Student: Which surface does this 73-residue minibinder cover on its target, a ChsH2 C-terminal OB-fold domain-containing protein from Alphaproteobacteria?

Target: MFKETIDVPGPDRIYRNYLEAGEIRIQRCKASSEYFFPPRLISPRNRSRDWEWVEISGCGVIYSASVVRRKPERGGDYSIVLVDLDEGVRMMSTMTDVASAEVAIGQRVHLGIGDFDGEKAVVLKIAKHDGEAS

Starting binder: SRFYELLLAEAEEVFRTGEARRVFKEKGFDAAVRVAKRLIIKGAKEKDPDVEVELSIPLARFVFGEVKFRYEQ

The predicted pose of the binder on its target:
């Protein structure tokens, strides 16, 4: 289904606009308090149009990892991961502090904003625990 | 990101051409995802031969499932 072409930005553009402003926001249904992703016109579980954008700085766990291999002059290899956020949504992202071949399923991560292919995007870093000494 | 948009566009093309939908009808969604994975990789390679994608089944399911969801709305 195509987005409407009226002069109101669709949910995907709004999500990207938040990223450009330095904010990670996803939608949450007001009635159920359930988060959903990717950006949608209606909440997928109950089809409600009564949702809101909520800023998150959450953590998650790597569910799946894939690799895109490129020559160094094209930007080199990078990971494509699915992360299950603590908010209960699944998101596609990339790890920035781990080589693409070293990404581990089950790794705890936290969200940040980085540049990916010239655009602001959610990126992931390994979550550190209290009391760690090097 | 541009790569997610590329994968989604390839998945949309795969869905539109009907092979994966026919497999879905005959053998179920898991079988359709395996076909979609193969076709998405092929389409991405055709658009950029210098890129090799090691697309996992969970990622293919994620992307193709999103396209299926959008089509059914």
């Amino acid at each position: 289904m195509f987005k409407e072409t009226i002069d109101v930005p669709g949910p995907d553009r709004i999500y990207r606009n938040y990223l450009e402003a330095g904010e990670i926001r996803i939608q949450r249904c007001k009635a159920s308090s359930e988060y959903f992703f990717p950006p949608r016109l209606i909440s997928p579980r109950n089809r409600s149009r009564d949702w809101e954008w909520v800023e998150i700085s959450g953590c998650g766990v790597i569910y799946s990892a894939s690799v895109v291999r490129r020559k160094p002059e094209r930007g080199g290899d990078y990971s494509i991961v699915l992360v299950d956020l603590d908010e209960g949504v699944r998101m596609m992202s990339t790890m920035t502090d781990v080589a693409s071949a070293e990404v581990a399923i089950g790794q705890r991560v936290h969200l940040g904003i980085g540049d990916f292919d010239g655009e602001k995007a959610v990126v992931l870093k390994i979550a550190k625990h209290d009391g760690e000494a090097s | 990101s541009r790569f997610y948009e590329l994968l989604l566009a390839e998945a949309e093309e795969v869905f539109r051409t009907g092979e994966a939908r026919r497999v879905f009808k005959e053998k179920g969604f898991d079988a359709a995802v395996r076909v979609a994975k193969r076709l998405i990789i092929k389409g991405a390679k055709e658009k950029d031969p210098d890129v090799e994608v090691e697309l996992s089944i969970p990622l293919a399911r994620f992307v193709f499932g999103e396209v299926k969801f959008r089509y059914e709305q």

Tutor: It covers a sheet where the target's hydrophobic Ile80, Leu82 and Met92 lie beside polar Ser64 and Ser66, with arginines around the rim. A binder strand pairs with the backbone of target Val67 and Arg69. Every structure and outcome here is a computed estimate, not a measurement.

Student: Would you expect the binder changes Val51Ile and Glu72Leu to destabilise the complex?

Tutor: No, stability likely stays about the same, so the start remains the running best. In a binder loop, Ile51 adds target Val68 to an existing contact with Arg70. Binder position 72 has no steady partner either way.

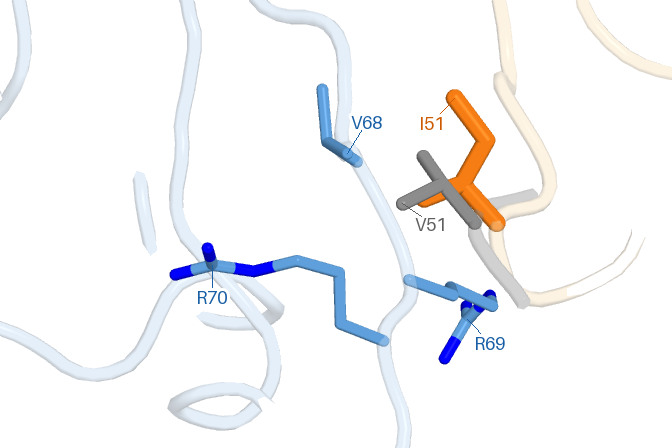
Val51Ile near target Val68, Arg69 and Arg70, with the old side chain gray, the new orange and the target blue. In every panel, a dashed line is a polar contact in that particular model; a bond that most other predictions lack is treated as absent in the text.

Student: Where does Gln73Trp stand relative to the running best?

Tutor: Behind it in predicted binding. The binder's terminal glutamine hydrogen-bonds to target Arg47, whereas tryptophan finds no lasting contact. Binder Phe3 also leaves target Ile80.

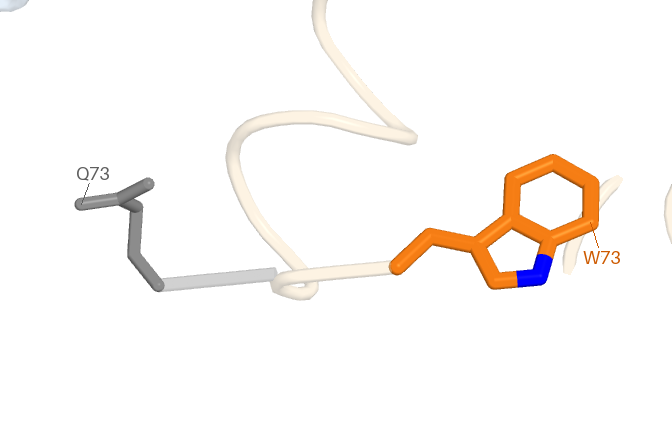
Gln73Trp, with the old binder overlaid on the new pose.

Student: Does the candidate with Arg2Glu, Asp48Tyr, Glu52Leu and Glu54Ala bind less well?

Tutor: Yes, it is predicted to. Strand pairing survives, but salt bridges to target Glu119, Arg74 and Arg69 vanish, and binder Glu2 sits near the target's similarly charged Asp117. Poorer charge matching may explain it, though no change is isolated.

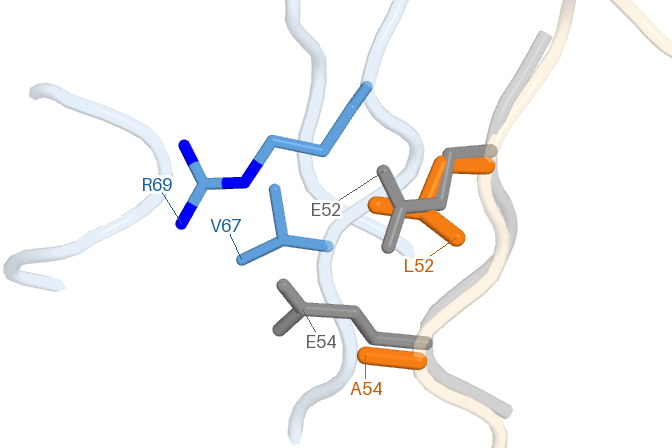
Glu54Ala and Glu52Leu beside target Val67 and Arg69.

Student: Does Arg2Ala improve recognition of the target?

Tutor: Yes, predicted recognition improves, making this the running best. This loop residue still touches target Asp117 but gives up its salt bridge with Glu119. That bridge appears dispensable, though the contacts don't explain the gain.

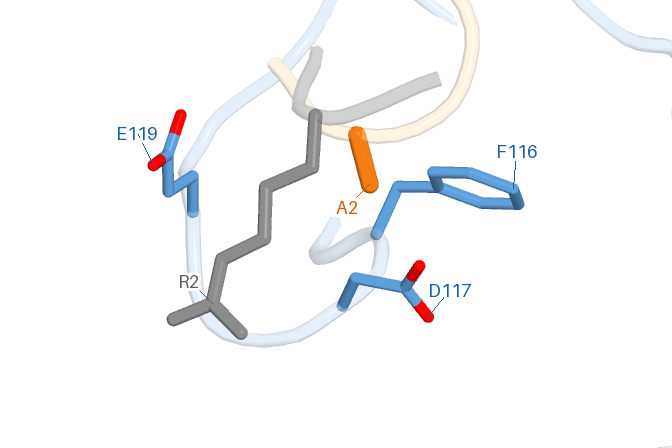
Arg2Ala near target Phe116, Asp117 and Glu119.

Student: Compared with the running best, does Leu59Phe improve binding?

Tutor: No, predicted binding declines sharply. Leucine, on the binder's fourth helix, rests against target Ile80, Leu82 and Met92. Phenylalanine adds Val81, but binder Phe3 and Leu7 lose contacts, suggesting that the ring displaces the binder.

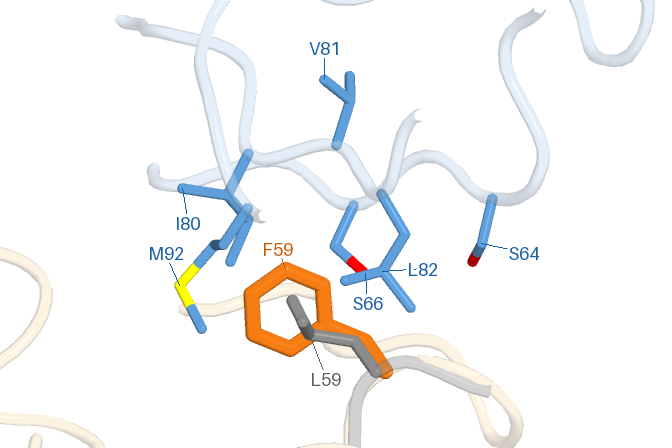
Leu59Phe among target Ile80, Val81, Leu82 and Met92.

Student: Is Leu59Asp an upgrade or a downgrade?

Tutor: A predicted upgrade, and it is carried forward. Aspartate trades packing on target Ile80 and Leu82 for hydrogen bonds to Ser64 and Ser66, including the latter's backbone. It still touches target Met92, as binder Val63 now does. This seemingly greasy site apparently rewards a short hydrogen-bond acceptor.

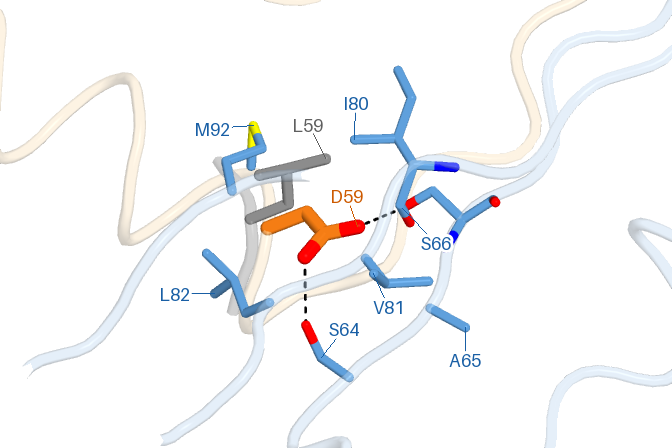
Leu59Asp with target Ser64, Ser66, Ile80, Leu82 and Met92.

Student: Would Tyr4Met, Glu5Gln, Leu7Ile and Phe62Ile destabilise the complex?

Tutor: Yes, likely severely, and no reliable pose emerges. Beforehand, binder Tyr4, Leu7 and Phe62 together cover target Ile80, Leu82, Arg90 and Met92. Reshaping all three may spoil that fit.

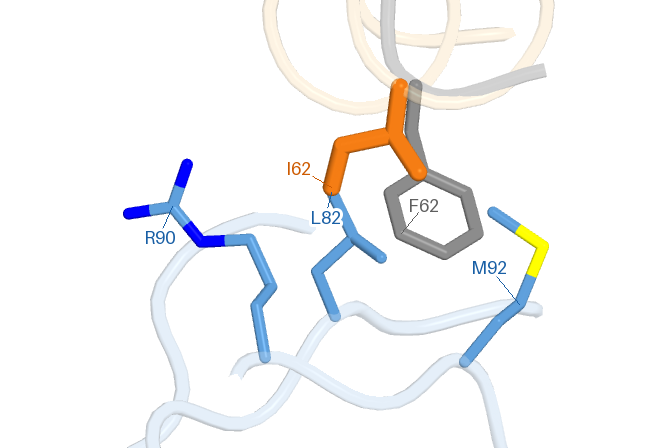
Phe62Ile overlaid on the earlier pose, near target Leu82, Arg90 and Met92.

Student: Where does a candidate with Glu52Thr, Glu54Met, Phe62Ser and Glu66Lys stand?

Tutor: Far behind the running best, by prediction. The strands still pair, but salt bridges to target Arg69 and Arg40 go, and the small serine only grazes target Leu82 and Met92. Lost packing and lost charge pairing could both contribute.

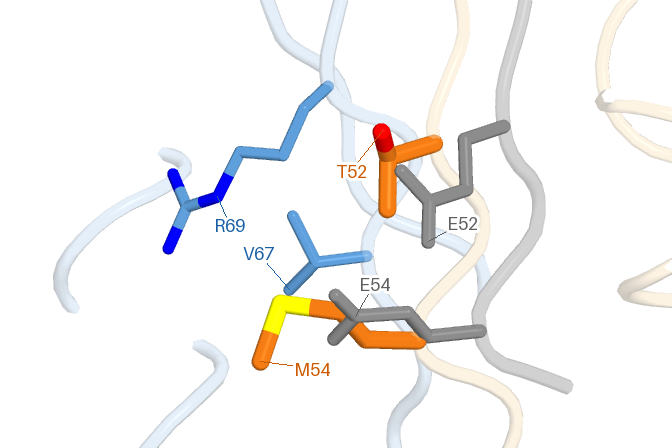
Glu54Met and Glu52Thr beside target Val67 and Arg69.

Student: Does the candidate with Ala2Lys and Phe3Pro bind less well?

Tutor: No, it is predicted to bind better and becomes the running best. Proline keeps target Tyr78 and Phe116 while exchanging Ile80 for Thr94. Lysine only brushes target Arg16 and Phe116, where alanine lay against Phe116 and Asp117. Proline may stiffen the loop, but the two effects can't be separated.

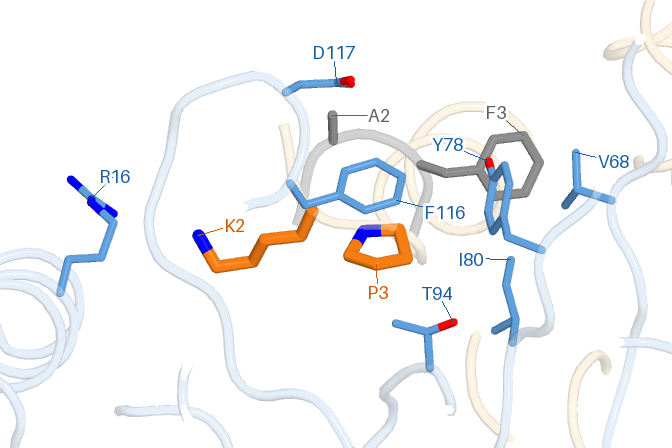
Phe3Pro and Ala2Lys near target Arg16, Tyr78, Thr94 and Phe116.

Student: Do Asp59Ser and Glu66Asp improve recognition?

Tutor: No, modelled recognition worsens greatly, leaving the binder's placement uncertain. The shorter side chains may fail to reach their former target partners, Ser64 and Ser66 for position 59 and Arg40 for position 66.

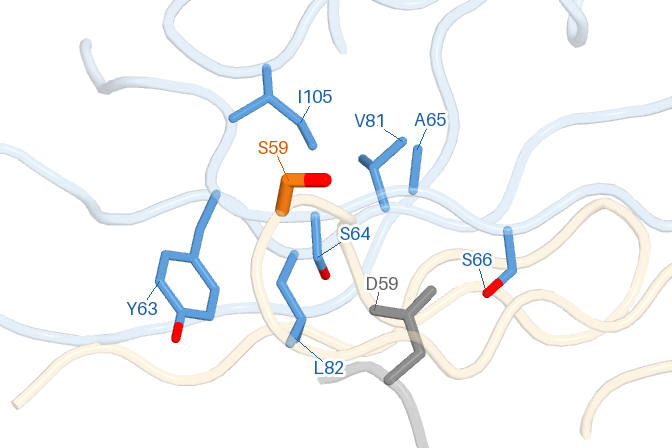
Asp59Ser overlaid on the earlier pose, near target Ser64, Ala65 and Ser66.

Student: Is binding improved with Leu6Phe and Glu66Leu?

Tutor: No, predicted binding is on a par, and neither is kept. On the binder's first helix, phenylalanine settles against target Val68 and Ile80, where leucine made only glancing contact. Binder Leu66 keeps target Pro38 but loses the Arg40 salt bridge. Gain and loss may cancel.

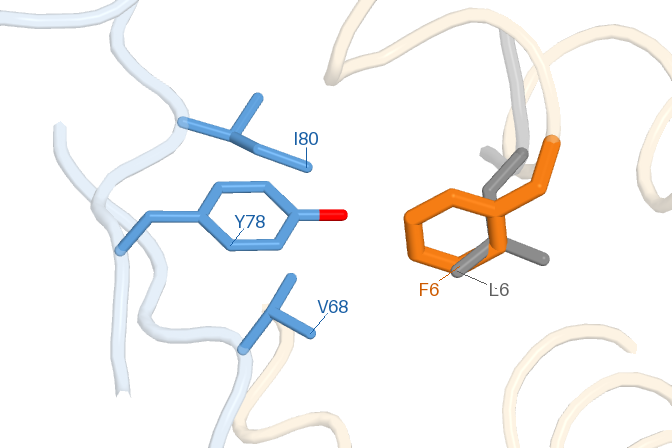
Leu6Phe near target Val68, Tyr78 and Ile80.

Student: Are Pro3Tyr, Leu39Ile, Val51Glu and Asp59Phe together an upgrade or a downgrade?

Tutor: A large predicted downgrade. Binder Glu51 gains a salt bridge to target Arg70, Tyr3 shifts onto target Val68, and position 39 stays off the interface. Phenylalanine replaces aspartate's hydrogen bonds with packing, and its earlier showing makes it the leading suspect.

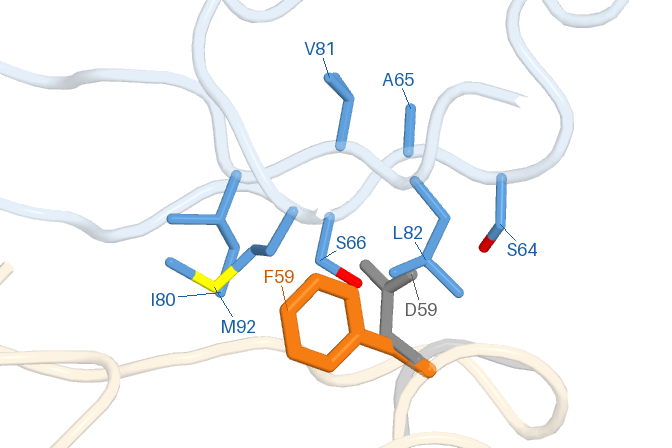
Asp59Phe among target Ser64, Ser66, Ile80, Leu82 and Met92.

Student: Would you expect Gly65Gln to destabilise the complex?

Tutor: No, stability is likely much the same, and the running best stands. Neither residue at this helical position steadily engages the target, although binder Pro3 loses target Thr94.

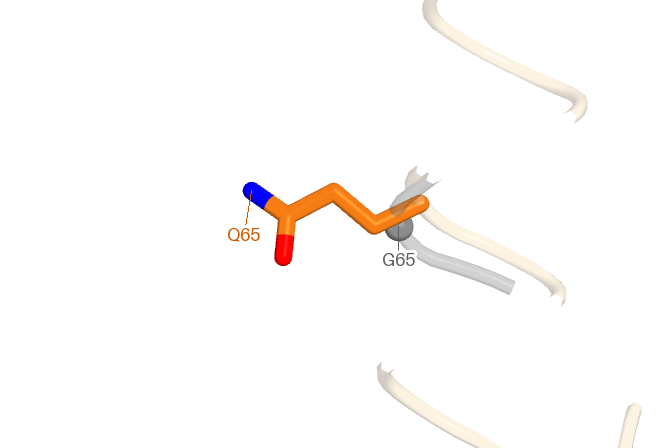
Gly65Gln, with no target residue close enough to draw.

Student: Where do Asp50Glu, Val51Met, Glu66Pro and Phe69Tyr leave the binder?

Tutor: Far behind in predicted binding, with no trustworthy pose. Binder positions 50 and 51 previously made only light contact, while 66 and 69 met target Arg40. Proline may distort the fourth helix, though it isn't tested alone.

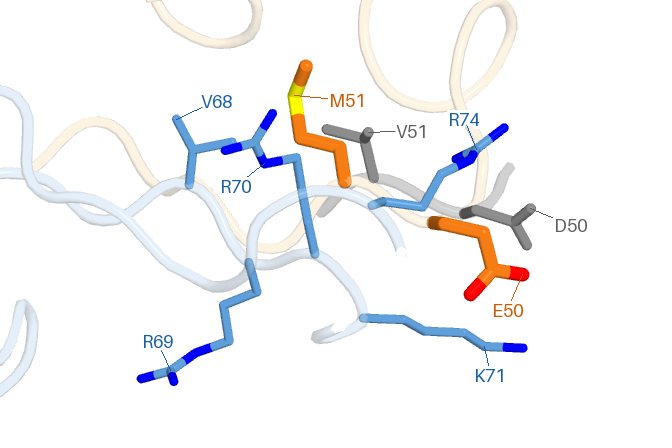
Asp50Glu and Val51Met overlaid on the earlier pose, near target Arg69, Arg70 and Arg74.

Student: Does the candidate with Tyr4Ser, Glu5Lys, Glu54Gln and Phe62Tyr bind less well?

Tutor: No, it is expected to bind better, and all four carry forward. Binder Gln54 hydrogen-bonds to target Arg69 in place of a salt bridge and adds packing on Val67. Binder Ser4 and Tyr62 keep their predecessors' partners, and Lys5 has none. Binder Lys2 gains a salt bridge to target Asp12. No single change can take the credit.

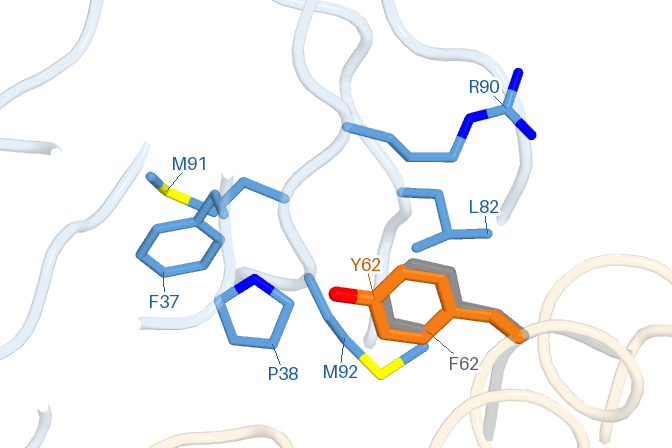
Phe62Tyr near target Pro38, Leu82, Arg90 and Met92.

Student: Do Leu7Met, Ser56Pro, Pro58Ala and Tyr62Phe improve recognition?

Tutor: No, computed recognition is far worse, and the pose is unresolved. Proline removes the hydroxyl that bonds to target Ser66, and alanine offers less surface to target Tyr63 and Ser64. Those seem likelier causes than restoring binder Phe62, though Met7 could also disturb packing.

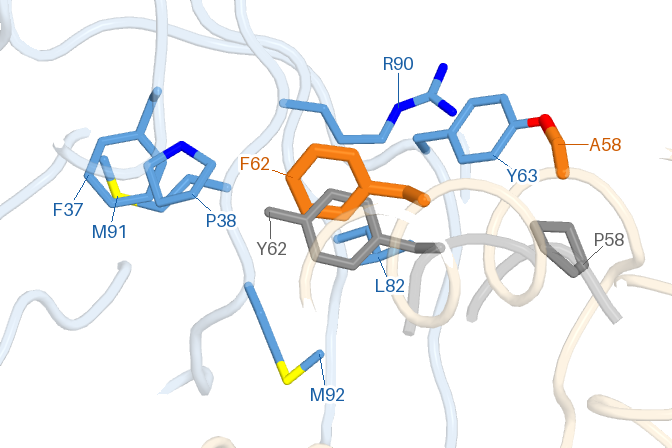
Tyr62Phe and Pro58Ala near target Tyr63, Leu82, Arg90 and Met92.

Student: Against the running best, do Asp48Ser and Gln54Phe improve binding?

Tutor: No, predicted binding is about level, so neither is kept. Serine loses the salt bridge to target Arg74. Phenylalanine loses the hydrogen bond to target Arg69 but preserves packing and backbone pairing, which may matter more here.

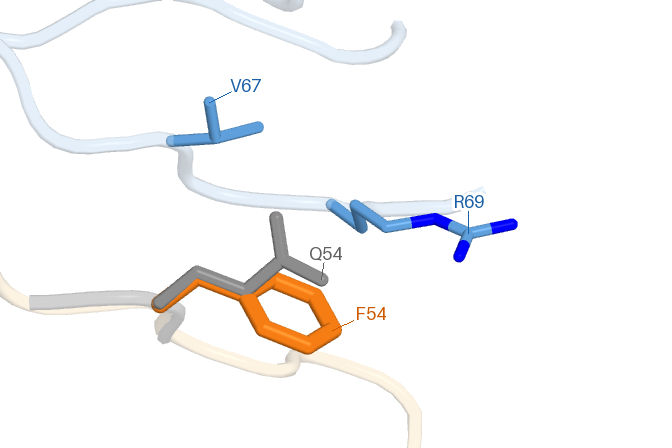
Gln54Phe beside target Val67 and Arg69.

Student: Which design is best overall?

Tutor: The one carrying Arg2Lys, Phe3Pro, Tyr4Ser, Glu5Lys, Glu54Gln, Leu59Asp and Phe62Tyr relative to the start. Its predicted binding is far better, with a confidently modelled interface.

Final binder: SKPSKLLLAEAEEVFRTGEARRVFKEKGFDAAVRVAKRLIIKGAKEKDPDVEVQLSIPDARYVFGEVKFRYEQ

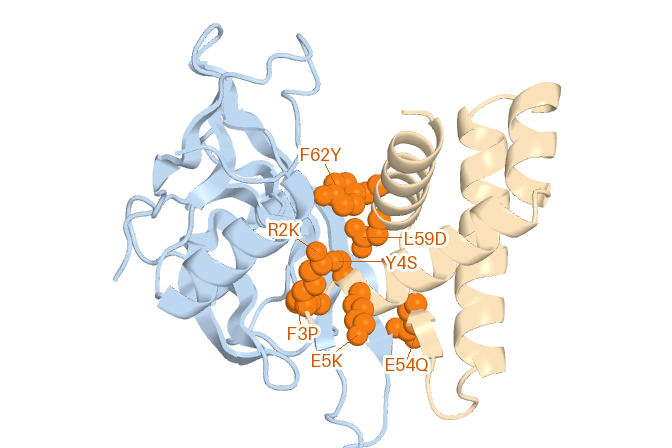
The final complex, with the target pale blue, the binder pale orange and side chains differing from the start as orange spheres.

Student: What does this target want from a binder?

Tutor: The predictions favor aspartate at binder position 59, bonding to target Ser64 and Ser66, with binder Ser56 and Pro58 alongside. They favor an aromatic ring at 62 and leucine at 7 over the hydrophobic patch, and Lys2 with Pro3 in the opening loop, though that evidence comes from grouped changes.

Binder positions 52 and 54 supply backbone pairing, with 54 accepting varied side chains long enough to lie against target Arg69. Acidic residues at 48, 50 and 66 suit the basic rim, yet individual salt bridges appear expendable. The predictions argue against phenylalanine at 59 and, less certainly, against shrinking 62 or placing proline at 56 or 66.